# Mutating a nanobody against FliW

Target, the flagellar assembly factor FliW: MIILKSERFGELNIDENEIIYFPLGIPGVPFDRFIIKDLIEPVKWLIAIDDTDVAMLIIQPFKYFPDYGFELSDEIVSVLDAKSEEELEIYVSLLKYNDGVAANLKSPFVINKNKKIGVQILLEDDRYSFKEPIKK

Starting binder, a 120-residue nanobody: EVQLLESGGGLVQPGGSLRLSCAASGFTDDEYVMSWVRQAPGKGPEWVSAILLGDLYTDYADSVKGRFTISRDNSKNTLYLQMNSLRAEDTAVYYCAKGPFPDPDYLHYRGQGTLVTVSS

The two are predicted to dock like this:
């Protein structure tokens, strides 16, 4: 258990076993170790432990976008050290857009929940938007 | 600088209703939650309700679910708490708050509070 003091989040109690490593990093972000903290169901924080000013809101997209899906390349599967799809959790980031909220369906996070390895991938599928509105 | 000002408190009979308002100024469009927290006489603070990303996500303490409704008017930078079916145990000073988590220990900004008294 690590205690991380943050001006943004106050005092965070971090279970070292829950730290997620991003071996390919996250585009535009110089940090590769993150945690996920519950906020208001279904929304969570994804927080860089090396700089908590780097944090974003995430959700699992399937309740809002039931047809959302994609295939992982063999390279990505290897990076995730995934033995099966059941090990993987999918998250998308949230952002304010116009008068509402949108999800980044184009660049999901894929996390091996057992190995604590994550990647953010860019989908080549034109069906998915960086700013897909979420309706109540 | 975020500033929060609560209003709408008062004396009400059990079973009655009140609507609390929180005027916010210095608002920034961060991903912080807005919350209502209450503190009864002689007790510690208790989280009541939270709202996130405008009004898209809301949550409530079990003690108030079904009786209280949190809402927000982004055009007026105003947070509301509609309190129905009030009970004596709802008597408290109610605070509007903002922070990264709805937990009272994580509130970076808090107003001065508005007193709600439910007479038995």
């Amino acid at each position: 258990m690590i205690i991380l003091k943050s001006e943004r989040f106050g005092e965070l109690n971090i279970d070292e076993n829950e730290i997620i490593y991003f071996p390919l990093g996250i585009p535009g972000v110089p940090f590769d170790r993150f945690i996920i903290k519950d906020l208001i169901e279904p929304v969570k924080w994804l927080i860089a432990i090396d700089d908590t000013d780097v944090a974003m809101l995430i959700i699992q997209p399937f309740k809002y976008f039931p047809d959302y899906g994609f295939e992982l390349s063999d390279e990505i599967v290897s990076v995730l050290d995934a033995k099966s799809e059941e090990e993987l959790e999918i998250y998308v980031s949230l952002l304010k857009y116009n008068d509402g909220v949108a999800a980044n369906l184009k660049s999901p996070f894929v996390i091996n929940k057992n190995k604590k390895i994550g990647v953010q991938i860019l989908l080549e599928d034109d069906r998915y938007s960086f700013k897909e509105p979420i309706k109540k | 600088e975020v500033q929060l000002l609560e209003s709408g408190g008062g004396l009400v009979q059990p079973g009655g209703s009140l609507r609390l308002s929180c005027a916010a100024s210095g608002f920034t469009d961060d991903e912080y939650v807005m919350s209502w927290v209450r503190q009864a006489p002689g007790k510690g603070p208790e989280w009541v309700s939270a709202i996130l990303l405008g009004d898209l996500y809301t949550d409530y303490a079990d003690s108030v679910k079904g009786r209280f409704t949190i809402s927000r008017d982004n055009s007026k930078n105003t947070l509301y708490l509609q309190m129905n079916s009030l009970r004596a145990e709802d008597t408290a000073v109610y605070y509007c708050a903002k922070g990264p988590f709805p937990d009272p220990d994580y509130l970076h900004y808090r107003g001065q509070g508005t007193l709600v008294t439910v007479s038995s």

The site was a largely hydrophobic patch of FliW strands and loops, including F9, L39, I40, V43, W45, L57 and V101, along with the basic residues R8, K96 and K136. In the starting model, the binder's CDR1 formed salt bridges to R8 and K96, CDR2 covered aliphatic side chains and paired with K136, and CDR3 lay against F9 and W45. Numbering is sequential along each chain and follows no antibody scheme.

All structures and binding effects here were computed; none were measured. Each round mutated the best design so far, called the parent sequence.

Round 1. Checked in silico, D55->N/Y106->F looked like a downgrade. In CDR2, the binder's D55 had formed a salt bridge with target K136, whereas neutral asparagine made a backbone hydrogen bond. In CDR3, removing the Y106 hydroxyl cost a hydrogen bond to the backbone of target E11, and the remaining ring only grazed the surface. Either loss could have mattered, and neither mutation was kept.

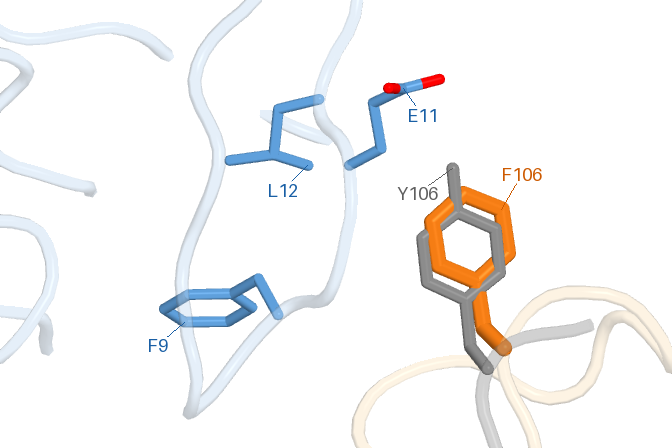
Y106->F beside target F9, E11 and L12, with the old side chain in gray, the new one in orange and target residues in blue. These views use one predicted model apiece and draw its polar contacts as dashes; only those that persist from model to model count as bonds in the text.

Round 2. For E31->D/L53->F, we expected weaker binding than the parent sequence's. The shorter aspartate in CDR1 still touched target W45 and L57 but no longer bridged to R8. Phenylalanine in CDR2 added target L94 to its contacts with L57 and V101, while the binder's L56 came away from target I134. The added packing apparently did not cover these losses, so the parent sequence stood.

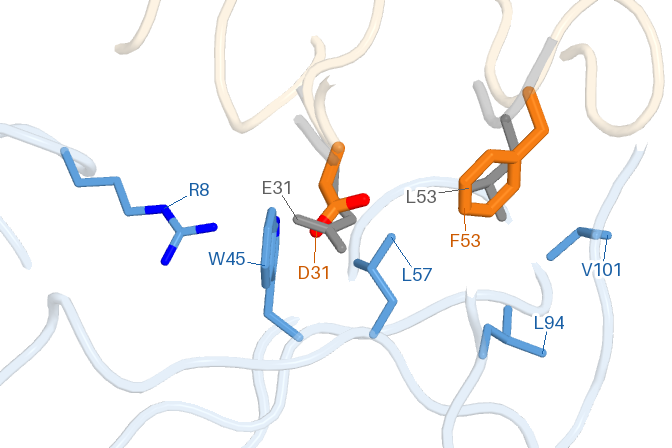
E31->D/L53->F with target R8, W45, L57, L94 and V101.

Round 3. Following Y57->R/Y106->R, the complex was predicted to be far less stable. The binder's Y57, in CDR2, had rested on target P42, V43 and Y64 and hydrogen-bonded to Y64, while Y106 had bonded to the target backbone at E11. The variant could not be placed reliably and was dropped. Arginine plausibly replaced an aromatic ring poorly, though the two mutations could not be judged separately.

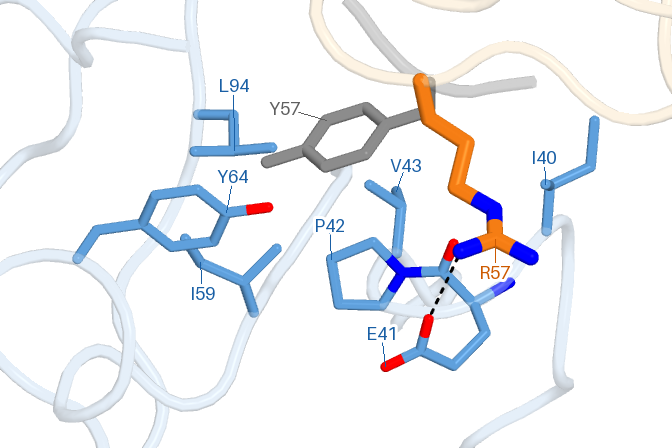
Y57->R among target residues including I40, P42, V43, Y64 and L94.

Round 4. With D59->I, the binder was predicted to hold FliW far more loosely. This CDR2 aspartate had only brushed target I40, and the mutant had no trustworthy binding geometry. Isoleucine might seem a natural partner for I40, so the contacts left this large loss unexplained. Aspartate stayed.

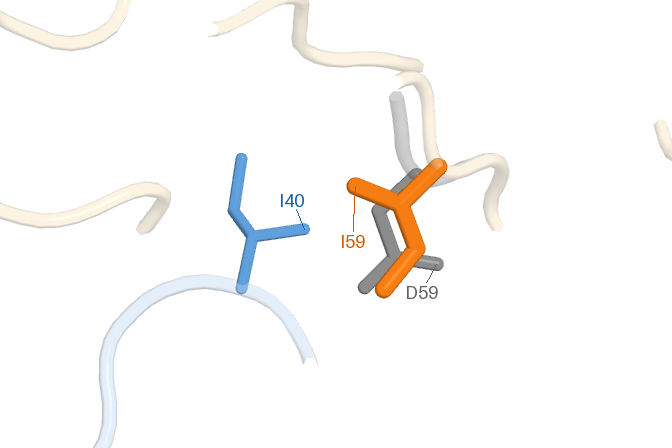
D59->I next to target I40.

Round 5. In silico, A50->W/P102->M looked like a major downgrade. The binder's A50 in CDR2 and P102 in CDR3 had made only glancing contact with target I40 and L39, respectively. No convincing complex emerged, and the pair was discarded. Tryptophan may have been too bulky, or losing proline may have loosened CDR3.

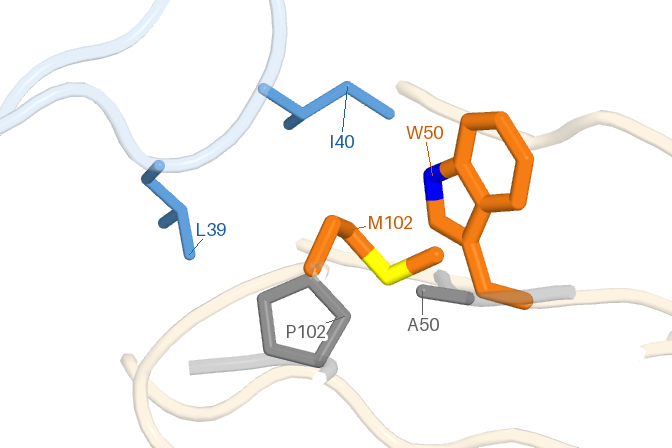
A50->W/P102->M near target L39 and I40.

Round 6. For L56->V/Y57->F, we expected stronger binding than the parent sequence's. In CDR2, the smaller valine kept target V101 but gave up I134 and K136. Phenylalanine lost the hydrogen bond to target Y64, yet retained the ring's packing and extended it to I40 and L94. The binder's P102 also settled against I40. Broader hydrophobic contact probably outweighed the losses, although neither mutation was tested alone. Both entered the parent sequence.

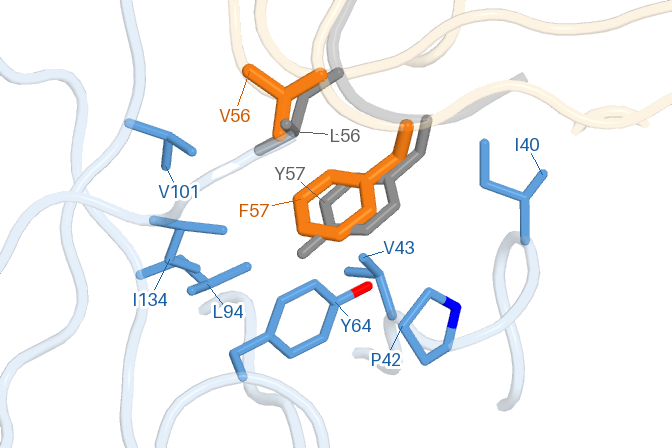
L56->V/Y57->F with target I40, P42, V43, Y64, L94, V101 and I134.

Round 7. After A50->M/H108->Y, the modelled complex was much less stable. The binder's A50 had scarcely reached target I40, and H108 in CDR3 had leaned on target R8. Both replacements were larger, so crowding was a possible cause, but there was no dependable structure to confirm it. Neither was carried forward.

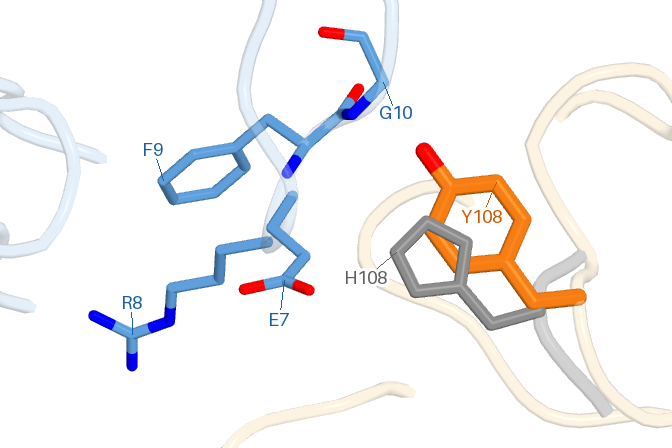
H108->Y beside target E7, R8, F9 and G10.

Round 8. With D30->Y/Y106->A, the predicted grip on FliW was looser. In the parent sequence, CDR1's D30 formed a salt bridge with target K96. Tyrosine lost that pairing, though it still touched K96, reached V101 and hydrogen-bonded to the G100 backbone. Alanine at 106 gave up both target F9 and the E11 backbone, and the binder's Y32 lost its bond to the backbone of target R8. The new contacts seemed insufficient compensation, and the variant was set aside.

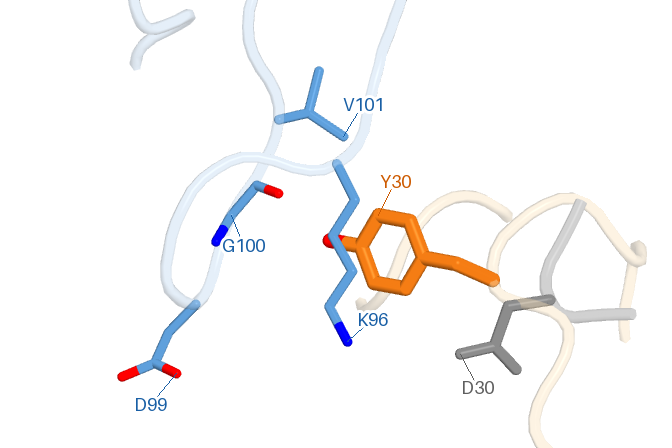
D30->Y with target K96, D99, G100 and V101.

Round 9. Checked computationally, P100->N came out as a severe downgrade. This CDR3 proline had sat against target F9 while its backbone hydrogen-bonded to W45. With asparagine, the binder's placement became uncertain. The rigid, nonpolar ring probably supplied packing and held the backbone in position, and it was retained.

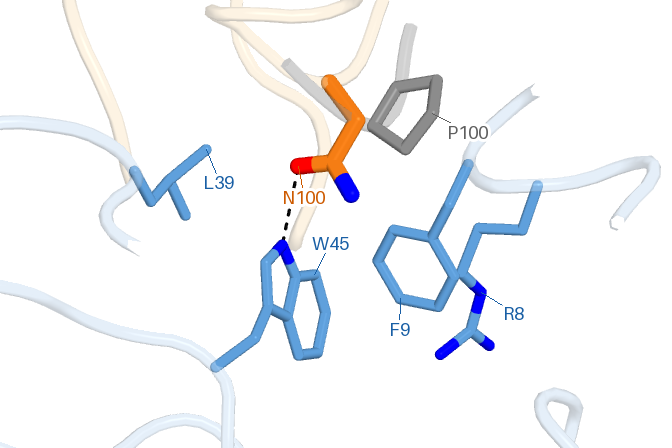
P100->N among target R8, F9, L39 and W45.

Round 10. For E31->F/L53->F, we expected binding on par with the parent sequence's. The binder's position 31 lost its salt bridge to target R8, kept L57 and gained W45. F53 held target L57 and V101 but lacked the L94 contact that leucine made in this background. Comparison with round 2 suggested that a ring at 31 offset the missing salt bridge better than aspartate did, though the backgrounds differed. The parent sequence was unchanged.

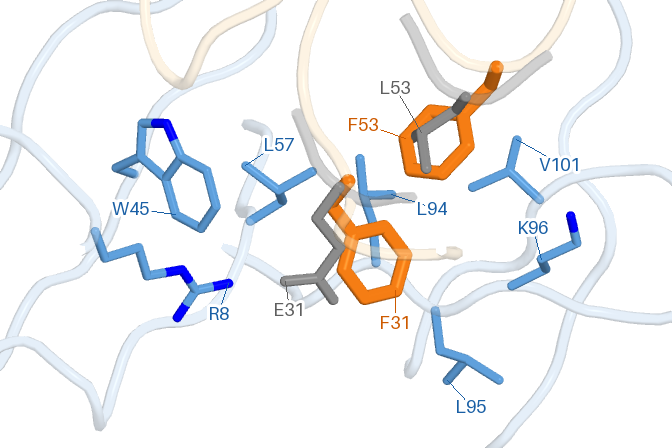
E31->F/L53->F with target residues including R8, W45, L57, L94 and V101.

Round 11. Following D55->L/Y106->V, the computed complex was far less stable. Leucine lay against target V101 in place of the salt bridge to K136. Valine made no lasting contact where tyrosine had engaged target F9 and E11, and the binder's P102 slipped off target I40. As in round 1, losing polar anchors at these two positions was a likely cost, and the pair was rejected.

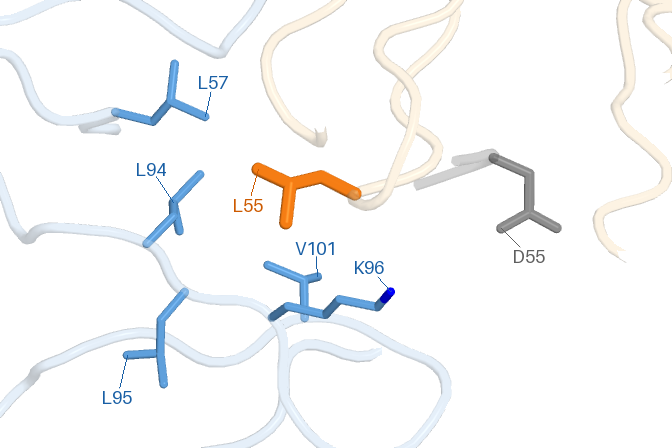
D55->L, with the old binder laid onto the new pose, near target L57, L94, L95, K96 and V101.

Round 12. With V33->P, the nanobody was predicted to bind more tightly. Proline in CDR1 touched target L39, as valine had. The difference appeared next door, where the binder's Y32 exchanged its hydrogen bond to the backbone of target R8 for one to the side chain, and gained packing against W45. Proline may have helped by shaping the loop. It joined the parent sequence.

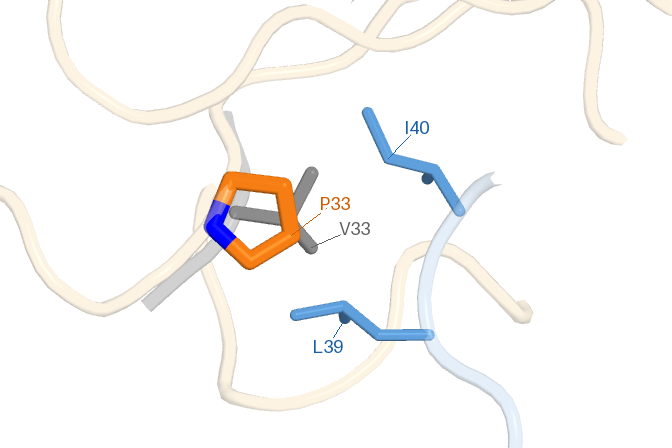
V33->P beside target L39 and I40.

Round 13. In silico, P33->L/D55->Q looked like a large downgrade. Leucine reached target I40 as well as L39, but the binder's Y32 lost its new contacts with R8 and W45. Glutamine barely met target K136 and could not form the salt bridge. Loop shape and charge pairing may both have suffered, and neither mutation was kept.

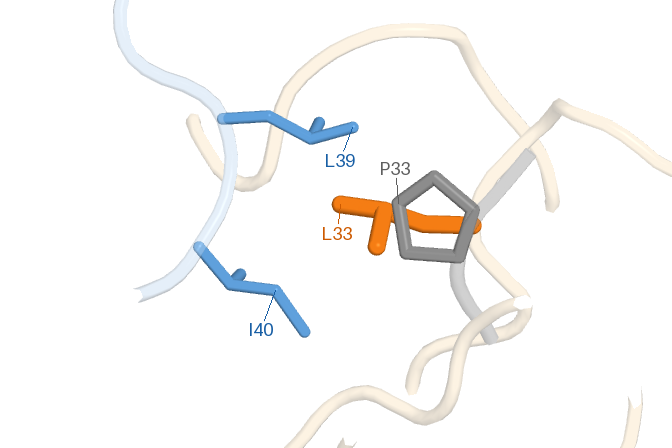
P33->L beside target L39 and I40.

Round 14. For Y106->F alone, we expected far weaker binding than the parent sequence's. Removing just the hydroxyl left no reliably placed complex. It was tempting to blame the hydrogen bond to target E11, but in this parent model Y106 showed only packing against F9, so the contacts did not explain the drop. Tyrosine remained.

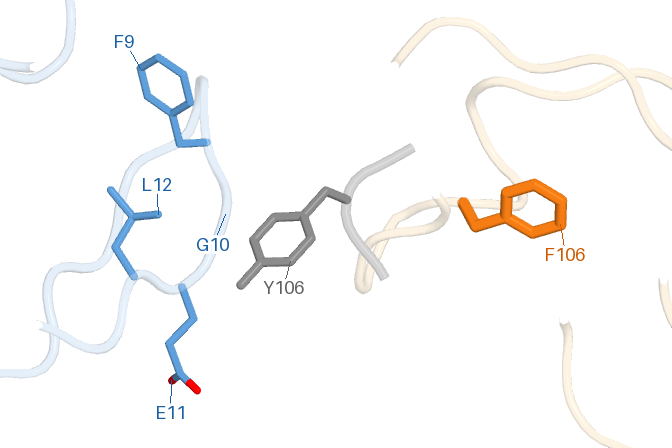
Y106->F, with the variant laid onto the earlier design's pose, near target F9, G10, E11 and L12.

Round 15. Following E31->Y/H108->Q, the complex was predicted to be more stable. Tyrosine gave up the salt bridge to target R8, but lay along L57, L95 and K96 and hydrogen-bonded to the K96 backbone, a bond that phenylalanine had not made in round 10. Glutamine kept histidine's hydrogen bond to the backbone of target R8 without its packing. The new tyrosine contacts offered a plausible explanation, but the gain belonged to the pair, and both were kept.

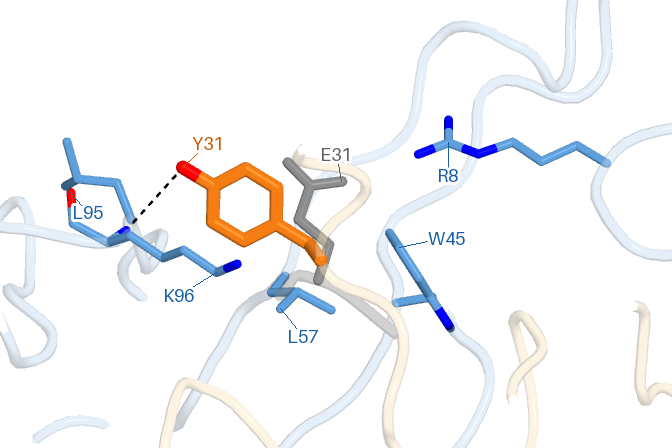
E31->Y with target R8, W45, L57, L95 and K96.

The best design carried E31->Y/V33->P/L56->V/Y57->F/H108->Q. Its interface was modelled with confidence, and its predicted binding was far better than the starting binder's.

Final sequence: EVQLLESGGGLVQPGGSLRLSCAASGFTDDYYPMSWVRQAPGKGPEWVSAILLGDVFTDYADSVKGRFTISRDNSKNTLYLQMNSLRAEDTAVYYCAKGPFPDPDYLQYRGQGTLVTVSS

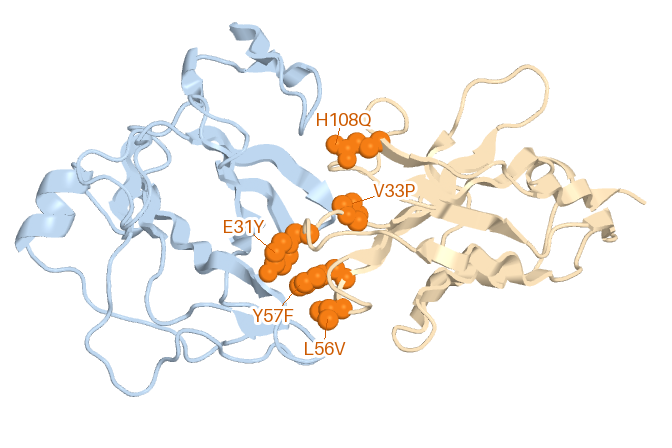
The whole final complex, with FliW in pale blue, the binder in pale orange and side chains that differ from the start as orange spheres.

Overall, the predictions favored hydrophobic packing supported by specific polar contacts. The binder's L52, L53, V56 and F57 covered the target surface around L39, I40, V43, L57, L94 and V101, while its P100 and F101 met F9 and W45. In CDR1, they favored proline at 33 beside Y32, and tyrosine at 31 when paired with glutamine at 108 in CDR3. The best design also kept acidic D29 and D55 opposite target K96 and K136, and tyrosine at 106 beside target F9 and E11.

Single mutations argued against P100->N, Y106->F and D59->I. Paired mutations argued, less directly, against neutralizing the binder's D55, enlarging A50 or placing arginine at 57. Light contact did not mark a position as free to change: every attempt to put a larger hydrophobic side chain at 50, 59 or 102 came with much weaker predicted binding.